The target is a bacterial restriction system protein, an Mrr-like N-terminal domain-containing protein.

Target sequence: MAMPDFQAVMLPLLTLVSDGKEYRFRDVVETLAQHFELSEEERLELLPSGKAPEFANRVGWATTHLSKARLIERPRRGYLRITERGLSLPGKDRSS

Starting binder sequence: MSEEEEEEIVRVLRRLLRDAFRELDEPPELHAALNKDPPDKEEIRELLKEIIEENGLPDAAEVIDKIDLSKNLRLLKAILDDVQYEYYFGEDDE

A model of the two together, with the target as the first chain:
Amino acid sequence: MAMPDFQAVMLPLLTLVSDGKEYRFRDVVETLAQHFELSEEERLELLPSGKAPEFANRVGWATTHLSKARLIERPRRGYLRITERGLSLPGKDRSS
Amino acid sequence: MSEEEEEEIVRVLRRLLRDAFRELDEPPELHAALNKDPPDKEEIRELLKEIIEENGLPDAAEVIDKIDLSKNLRLLKAILDDVQYEYYFGEDDE
Repeated sequence: MAMPDFQAVMLPLLTLVSDGKEYRFRDVVETLAQHFELSEEERLELLPSGKAPEFANRVGWATTHLSKARLIERPRRGYLRITERGLSLPGKDRSS
Repeated sequence: MSEEEEEEIVRVLRRLLRDAFRELDEPPELHAALNKDPPDKEEIRELLKEIIEENGLPDAAEVIDKIDLSKNLRLLKAILDDVQYEYYFGEDDE
């Protein structure tokens, strides 16, 4: 409902990419915006600098922290993929 | 602090953080430290020094050592967020 902080984005992000495929960061941002039911205004909200969307920034930080934990890899700029470590996490077997 | 010193700080921080992201030596710890309430200025300074050592910008160490973080935390946050956005969105191609 409210825009999530980057920590709240981390588990849904891992779940989204848990099939092991490569994802464009841009597509991940859009899918997560739908997951969190962001309003049009929230999707367009910018950081104070005016240079970047606030939500995309939070997804980026979620990705960065997950990458440091070796749960996500970045095979090339603008793309991400779950690692073997990320695939081995309990609870990734969520079907709905 | 003079205008020239502020411009140098911006240039140094931007270069430092861009190099960190390019080398995938990104600073999640720096981001976490900046999100504390209140931010721990000593932790932030130490993290910046670590990034400098890893990225080979020794001139930056003198600037970072003298920076007044009470006056520059907002600037640091803005630069860090801007650099991260450039990394993830900079070369996306349809």

Every complex here is a computer model, and every binding outcome is a prediction drawn from it rather than a measurement.

Q: Tell me, does mutating the binder's Asp82 to Glu and Glu86 to Ala compromise predicted binding?

A: No, predicted binding is intact. Both sit in the binder's fifth helix. Position 82 only grazes the target's Lys51 with either acid. Ala86 loses a backbone hydrogen bond to the target's Arg77, but the binder's Tyr87 settles against that arginine, perhaps compensating. The starting design remains the parent, the best so far, on which each round builds.

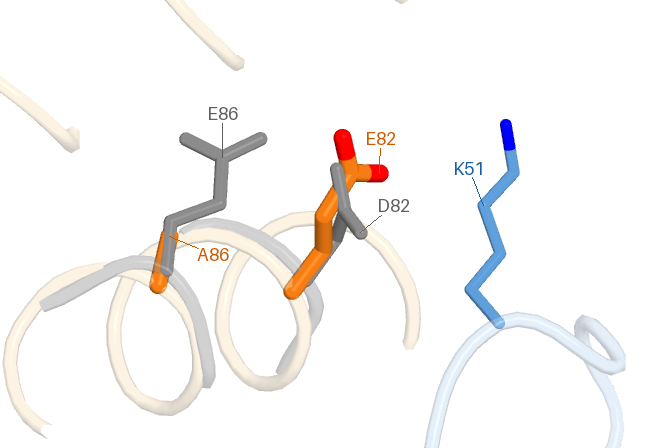
Asp82 to Glu and Glu86 to Ala with the target's Lys51, showing old side chains in gray, new ones in orange and target residues in blue. In every panel, a dashed line is a polar contact in that particular model; only those that persist from model to model count as bonds in the text.

Q: Is predicted binding lower or higher after Tyr85 to Asp, Tyr87 to Trp and Asp93 to Phe?

A: Neither; it is essentially the same. Asp85 gives up tyrosine's contact with the target's Pro53 but hydrogen-bonds to Asn57. Trp87 lies against the target's Arg74 and Arg77, losing a backbone bond to the latter, while loop position 93 makes no lasting contact. Gains and losses may cancel, and the parent stays.

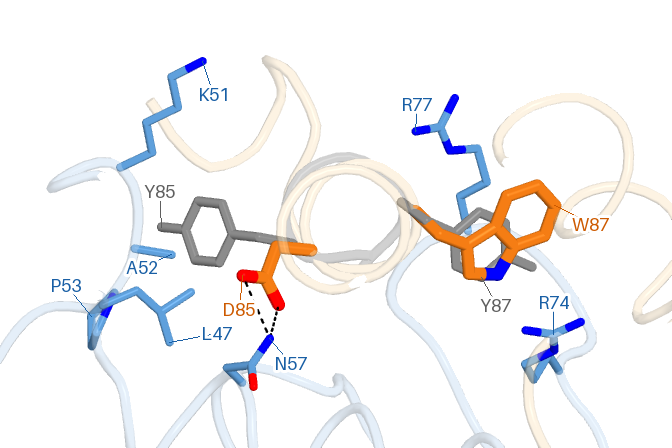
Tyr85 to Asp and Tyr87 to Trp with the target's Ala52, Pro53, Asn57, Arg74 and Arg77.

Q: If you tried Glu29 to Asp, Asp81 to Thr and Glu94 to Asp, what would you anticipate?

A: The prediction is a decline, so we keep the parent. Asp81, in the fifth helix, hydrogen-bonds to the target's Asn57 and Trp61 and rests against Leu47. Threonine loses those bonds and hardly reaches the surface. That seems to outweigh a new salt bridge from Asp29, in the second helix, to the target's Lys68. Position 94 stays out of contact.

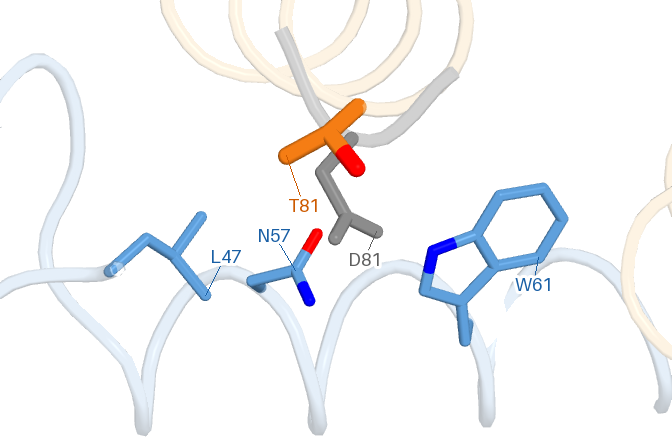
Asp81 to Thr with the target's Leu47, Asn57 and Trp61.

Q: Is the variant with Leu24 to Arg and Asp81 to Gly predicted to bind more tightly than the parent?

A: No; modelled binding is weaker, and both mutations are dropped. Glycine has no side chain to accept hydrogen bonds from the target's Asn57 and Trp61. In the second helix, Leu24 leans on the target's Arg74, whereas arginine finds no steady partner, possibly through charge repulsion. Either loss could matter.

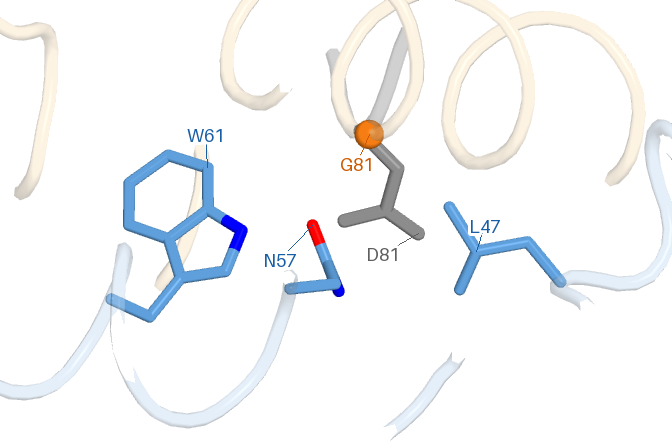
Asp81 to Gly with the target's Leu47, Asn57 and Trp61.

Q: What happens to binding when the binder carries Asp81 to Asn and Glu91 to Pro?

A: Predicted binding stays level, and the parent stands. Unlike threonine and glycine, asparagine preserves the hydrogen bonds to the target's Asn57 and Trp61. This suggests that position 81 needs a well-placed acceptor more than a negative charge. In the binder's tail, Pro91 replaces side-chain contact with the target's Arg77 with a backbone hydrogen bond.

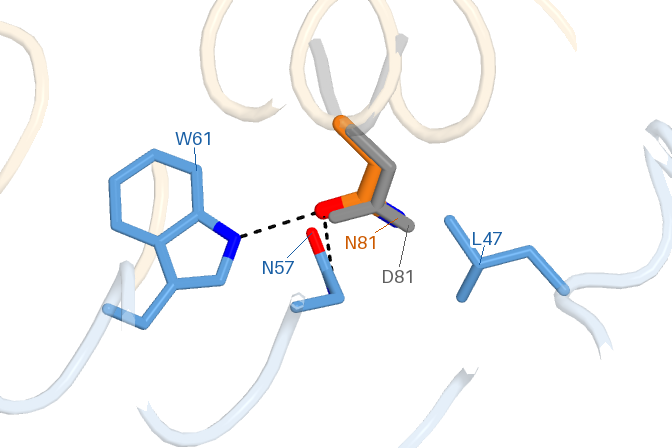
Asp81 to Asn with the target's Leu47, Asn57 and Trp61.

Q: After His31 to Val and Tyr88 to Asn, how well does this binder bind?

A: Far less well, by prediction, and the model cannot place it reliably. In the parent, which we keep, His31 of the second helix nestles against the target's Phe6 and Trp61 and hydrogen-bonds to His65. Tyr88, in the fifth, touches the target's Phe25, Gly60 and Thr63 and hydrogen-bonds to Thr64, Arg74 and the nearby backbone. Each combines ring packing with polar bonding, which the smaller replacements presumably cannot reproduce.

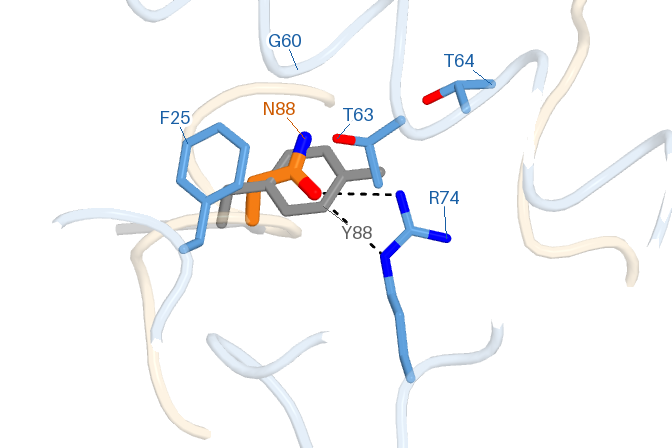
Tyr88 to Asn with the target's Phe25, Gly60, Thr63, Thr64 and Arg74.

Q: Tell me whether Asp25 to Trp, Gln84 to Phe and Tyr88 to Asp compromise predicted binding.

A: Yes, severely, so the parent stays. With no trustworthy bound arrangement, we can reason only from what is removed. Asp25 merely brushes the target's Lys68, but Gln84 hydrogen-bonds to Asn57 and the backbone at Asn57 and Trp61, which a phenylalanine side chain cannot do. Losing the Tyr88 ring is common to both collapses, making it a suspect, though it never changes alone.

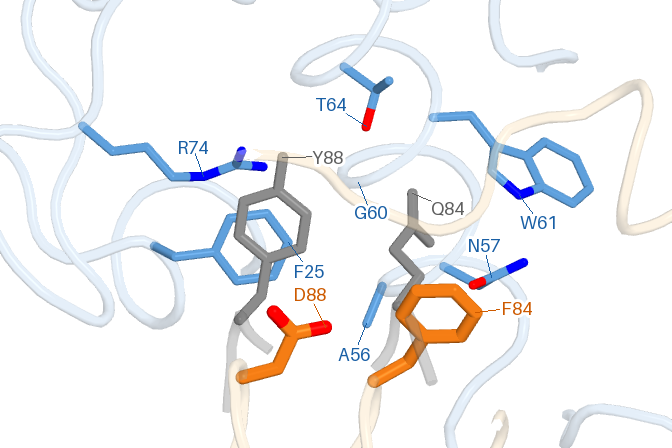
Tyr88 to Asp and Gln84 to Phe with the target's Phe25, Asn57, Gly60, Trp61 and Thr64.

Q: Is computed binding lower or higher after Pro28 to Glu and Gln84 to Thr?

A: Lower, and neither is kept. Thr84 still lies against the target's Gly60 and Trp61 but loses glutamine's hydrogen bonds, probably because it is short and lacks the amide. Glu28, in the second helix, retains proline's contacts with the target's His65 and Lys68 but not Thr64, and may share the blame.

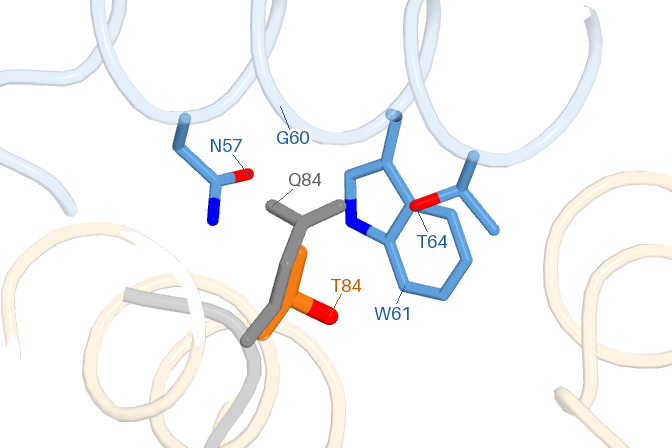
Gln84 to Thr with the target's Asn57, Gly60, Trp61 and Thr64.

Q: What would you anticipate from Leu80 to Gln with Tyr87 to Trp?

A: A predicted decline, leaving the parent in place. Trp87 shifts from the target's Arg74 to Arg77 and loses the backbone bond there. Gln80 still meets the target's Trp61, but a polar amide is a less natural partner for that ring than leucine. Since Trp87 was tolerated in round two, Gln80 is the likelier cause.

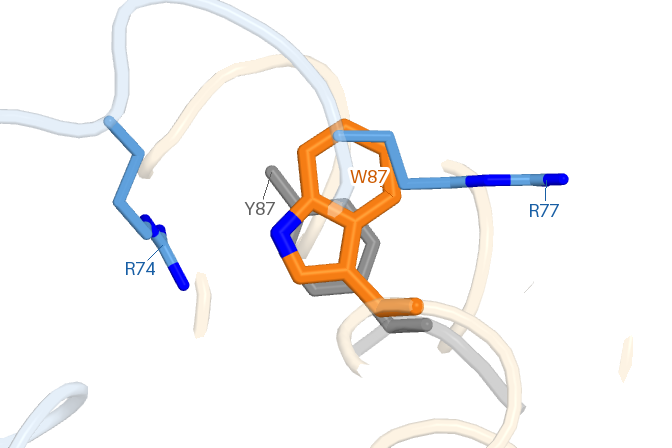
Tyr87 to Trp with the target's Arg74 and Arg77.

Q: Is the variant with Phe89 to Met and Asp93 to Tyr expected to bind more tightly than the parent?

A: Yes, it is predicted to bind more tightly, and it becomes the new parent. At the end of the fifth helix, Phe89 touches the target's Phe25 and Ala56; Met89 keeps Phe25 and reaches Arg26 instead. A flexible hydrophobic chain may fit this spot better, even though the binder's Tyr88 loses some hydrogen bonds. Tyr93 makes no lasting contact, but we cannot exclude a contribution from it.

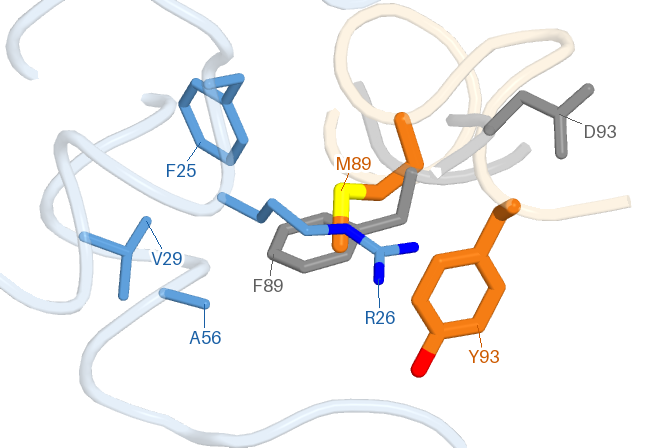
Phe89 to Met and Asp93 to Tyr with the target's Phe25, Arg26, Val29 and Ala56.

Q: What happens to binding with Phe21 to Met, Pro28 to Ala and Tyr87 to Trp?

A: It is predicted to stay level, so the parent is unchanged. In the first helix, Met21 leaves the target's Trp61 and makes a backbone hydrogen bond to Arg74. Ala28 keeps the target's His65 and Lys68 but loses Thr64, while Trp87 spans Arg74 and Arg77. The contacts appear to be reshuffled without net benefit.

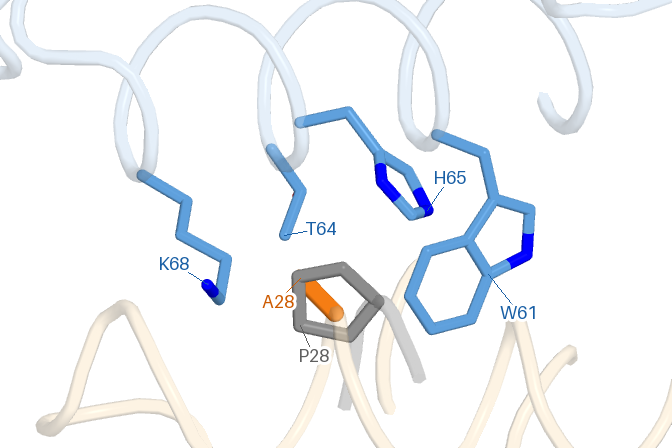
Pro28 to Ala with the target's Trp61, Thr64, His65 and Lys68.

Q: After Gln84 to Asn and Glu91 to Pro, how well does the binder bind?

A: About as well as before, by prediction, and we retain the parent. Asn84 preserves the hydrogen bonds to the target's Asn57 and the fit against Gly60 and Trp61. Set beside threonine and phenylalanine, this suggests that the amide matters more than its exact reach. Pro91 again bonds through its backbone to the target's Arg77.

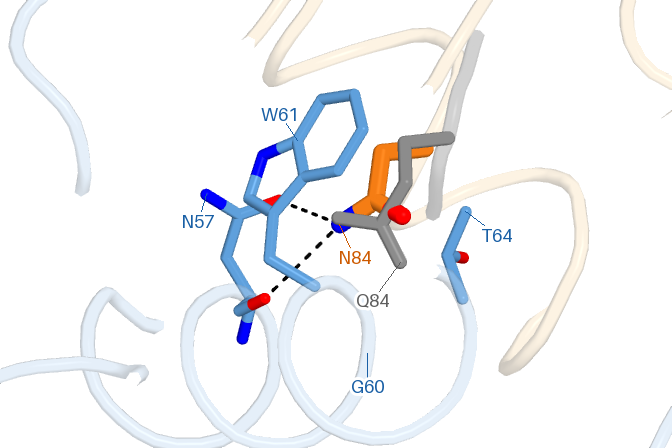
Gln84 to Asn with the target's Asn57, Gly60, Trp61 and Thr64.

Q: Tell me if Pro28 to Ala with Tyr87 to Trp compromises predicted binding.

A: No, it holds steady, and so does the parent. Ala28 again lets go of the target's Thr64, and Trp87 moves from Arg74 to Arg77. Meanwhile the binder's Asp25 and Glu29 settle against the target's Lys68, and Asp25 forms a salt bridge with Arg70, which may offset the losses.

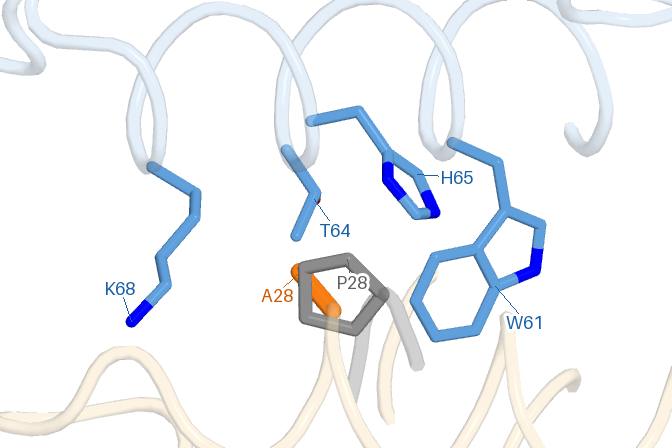
Pro28 to Ala with the target's Trp61, Thr64, His65 and Lys68.

Q: Is predicted binding lower or higher after Tyr85 to Phe and Gly90 to Ala?

A: Lower, so both are discarded. The local contacts do not explain it: Phe85 covers the target's Ala52 and Ala56 as tyrosine does, and position 90 still only skims Arg77. The binder's Tyr88 does trade a bond to the target's Thr64 backbone for one to Arg74. Perhaps glycine's flexibility helps the chain turn out of the helix.

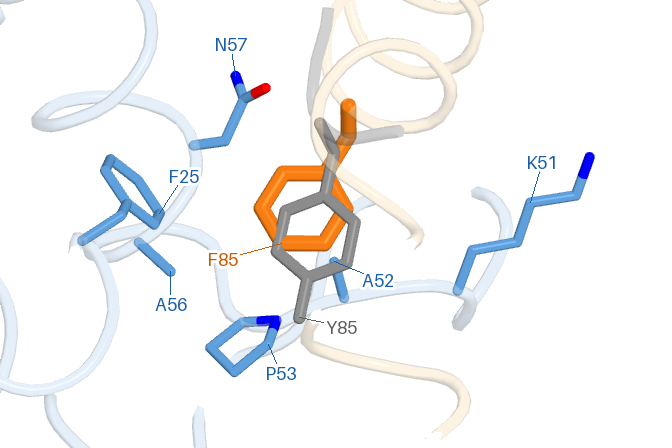
Tyr85 to Phe with the target's Ala52, Pro53, Ala56 and Asn57.

Q: If you combined Pro28 to Ala, Gln84 to Asn and Tyr93 to Glu, what would you anticipate?

A: A predicted improvement, and all three enter the new parent. Asn84 keeps its bonds to the target's Asn57. Ala28 loses the target's Thr64, while the binder's Asp25 and Glu29 again close in on Lys68. Glu93 has no steady partner, though its charge may suit the target's nearby arginines. Ala28 and Asn84 each appeared in neutral rounds, so the gain may come from Glu93 or from the combination.

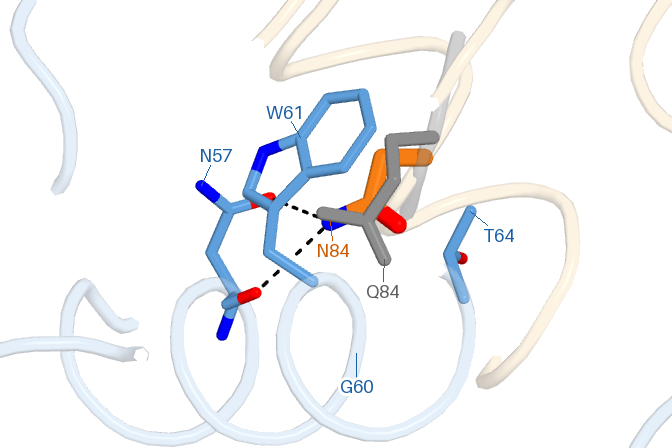
Gln84 to Asn with the target's Asn57, Gly60, Trp61 and Thr64.

Q: Is the variant with Glu23 to Asn and Glu29 to Asp predicted to bind more tightly than the parent?

A: Yes, modelled binding is tighter, and this becomes the parent. The shorter Asp29 keeps the salt bridge to the target's Lys68, while Asn23, in a loop, stays out of contact. The binder's Pro27 now meets the target's Trp61, and Tyr87 releases Arg77 to hydrogen-bond with Arg74, suggesting a subtle reseating. Asp29 also featured in round three's decline, but there the bonds at position 81 were lost.

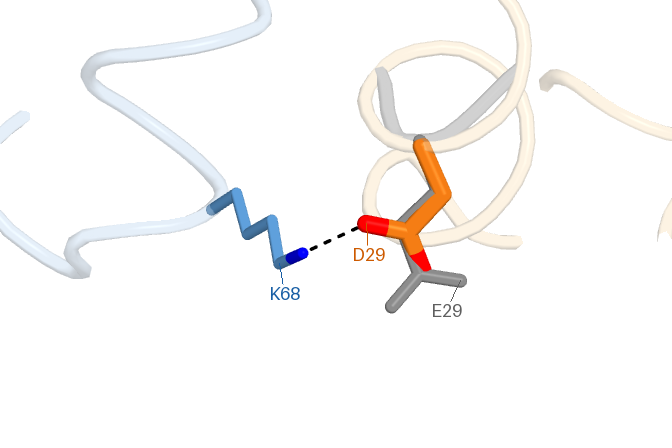
Glu29 to Asp with the target's Lys68.

Q: What happens to binding when the binder carries Tyr87 to Trp and Gly90 to Phe?

A: It is predicted to deteriorate, and the parent stays. Both new rings lie against the target's Arg77, and Trp87 gains a backbone bond there, but tyrosine's hydrogen bonds to Arg74 disappear. That loss, or replacing Gly90 again, may outweigh the added contact.

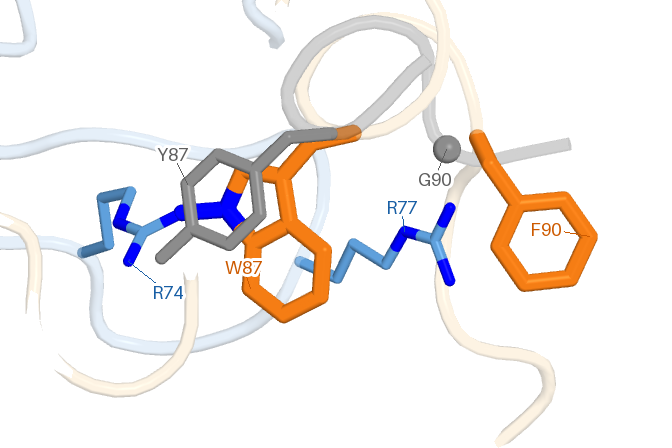
Tyr87 to Trp and Gly90 to Phe with the target's Arg74 and Arg77.

The best design overall comes from round sixteen and is predicted to bind far better than the start. It carries Glu23 to Asn, Pro28 to Ala, Glu29 to Asp, Gln84 to Asn, Phe89 to Met and Asp93 to Glu.

Final binder sequence: MSEEEEEEIVRVLRRLLRDAFRNLDEPADLHAALNKDPPDKEEIRELLKEIIEENGLPDAAEVIDKIDLSKNLRLLKAILDDVNYEYYMGEDEE

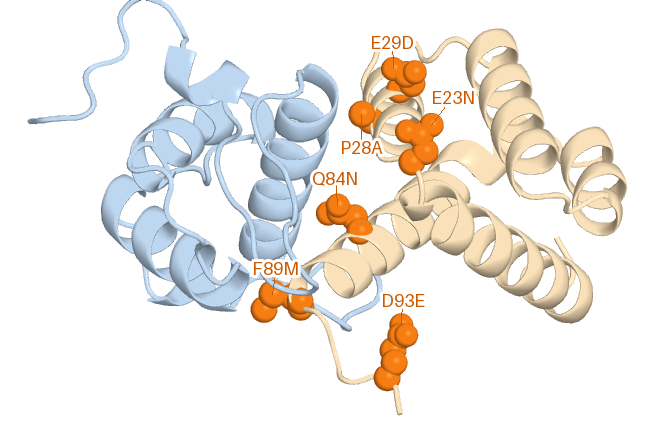
The whole final complex, with the target pale blue, the binder pale orange and side chains that differ from the start as orange spheres.

So what does this target want? The predictions favor a binder that grips the helix running from the target's Ala56 to Lys68. That means a hydrogen-bond acceptor, Asp or Asn, at binder position 81 and an amide, Asn or Gln, at 84, both facing the target's Asn57 and Trp61. It also means keeping the binder's Leu80 and His31 against that tryptophan, and Tyr88 against the target's Phe25, Gly60 and Thr64.

Around this core, the predictions favor designs with flexible, hydrophobic Met89 by the target's Phe25, small Ala28 by His65, and acids at binder positions 25 and 29 facing Arg70 and Lys68. They disfavor designs that strip the hydrogen bonds from 81 or 84, shrink Tyr88, make Leu80 polar or replace Gly90, and no design with Trp87 comes out ahead. Because the mutations always come in groups, each of these preferences remains an inference.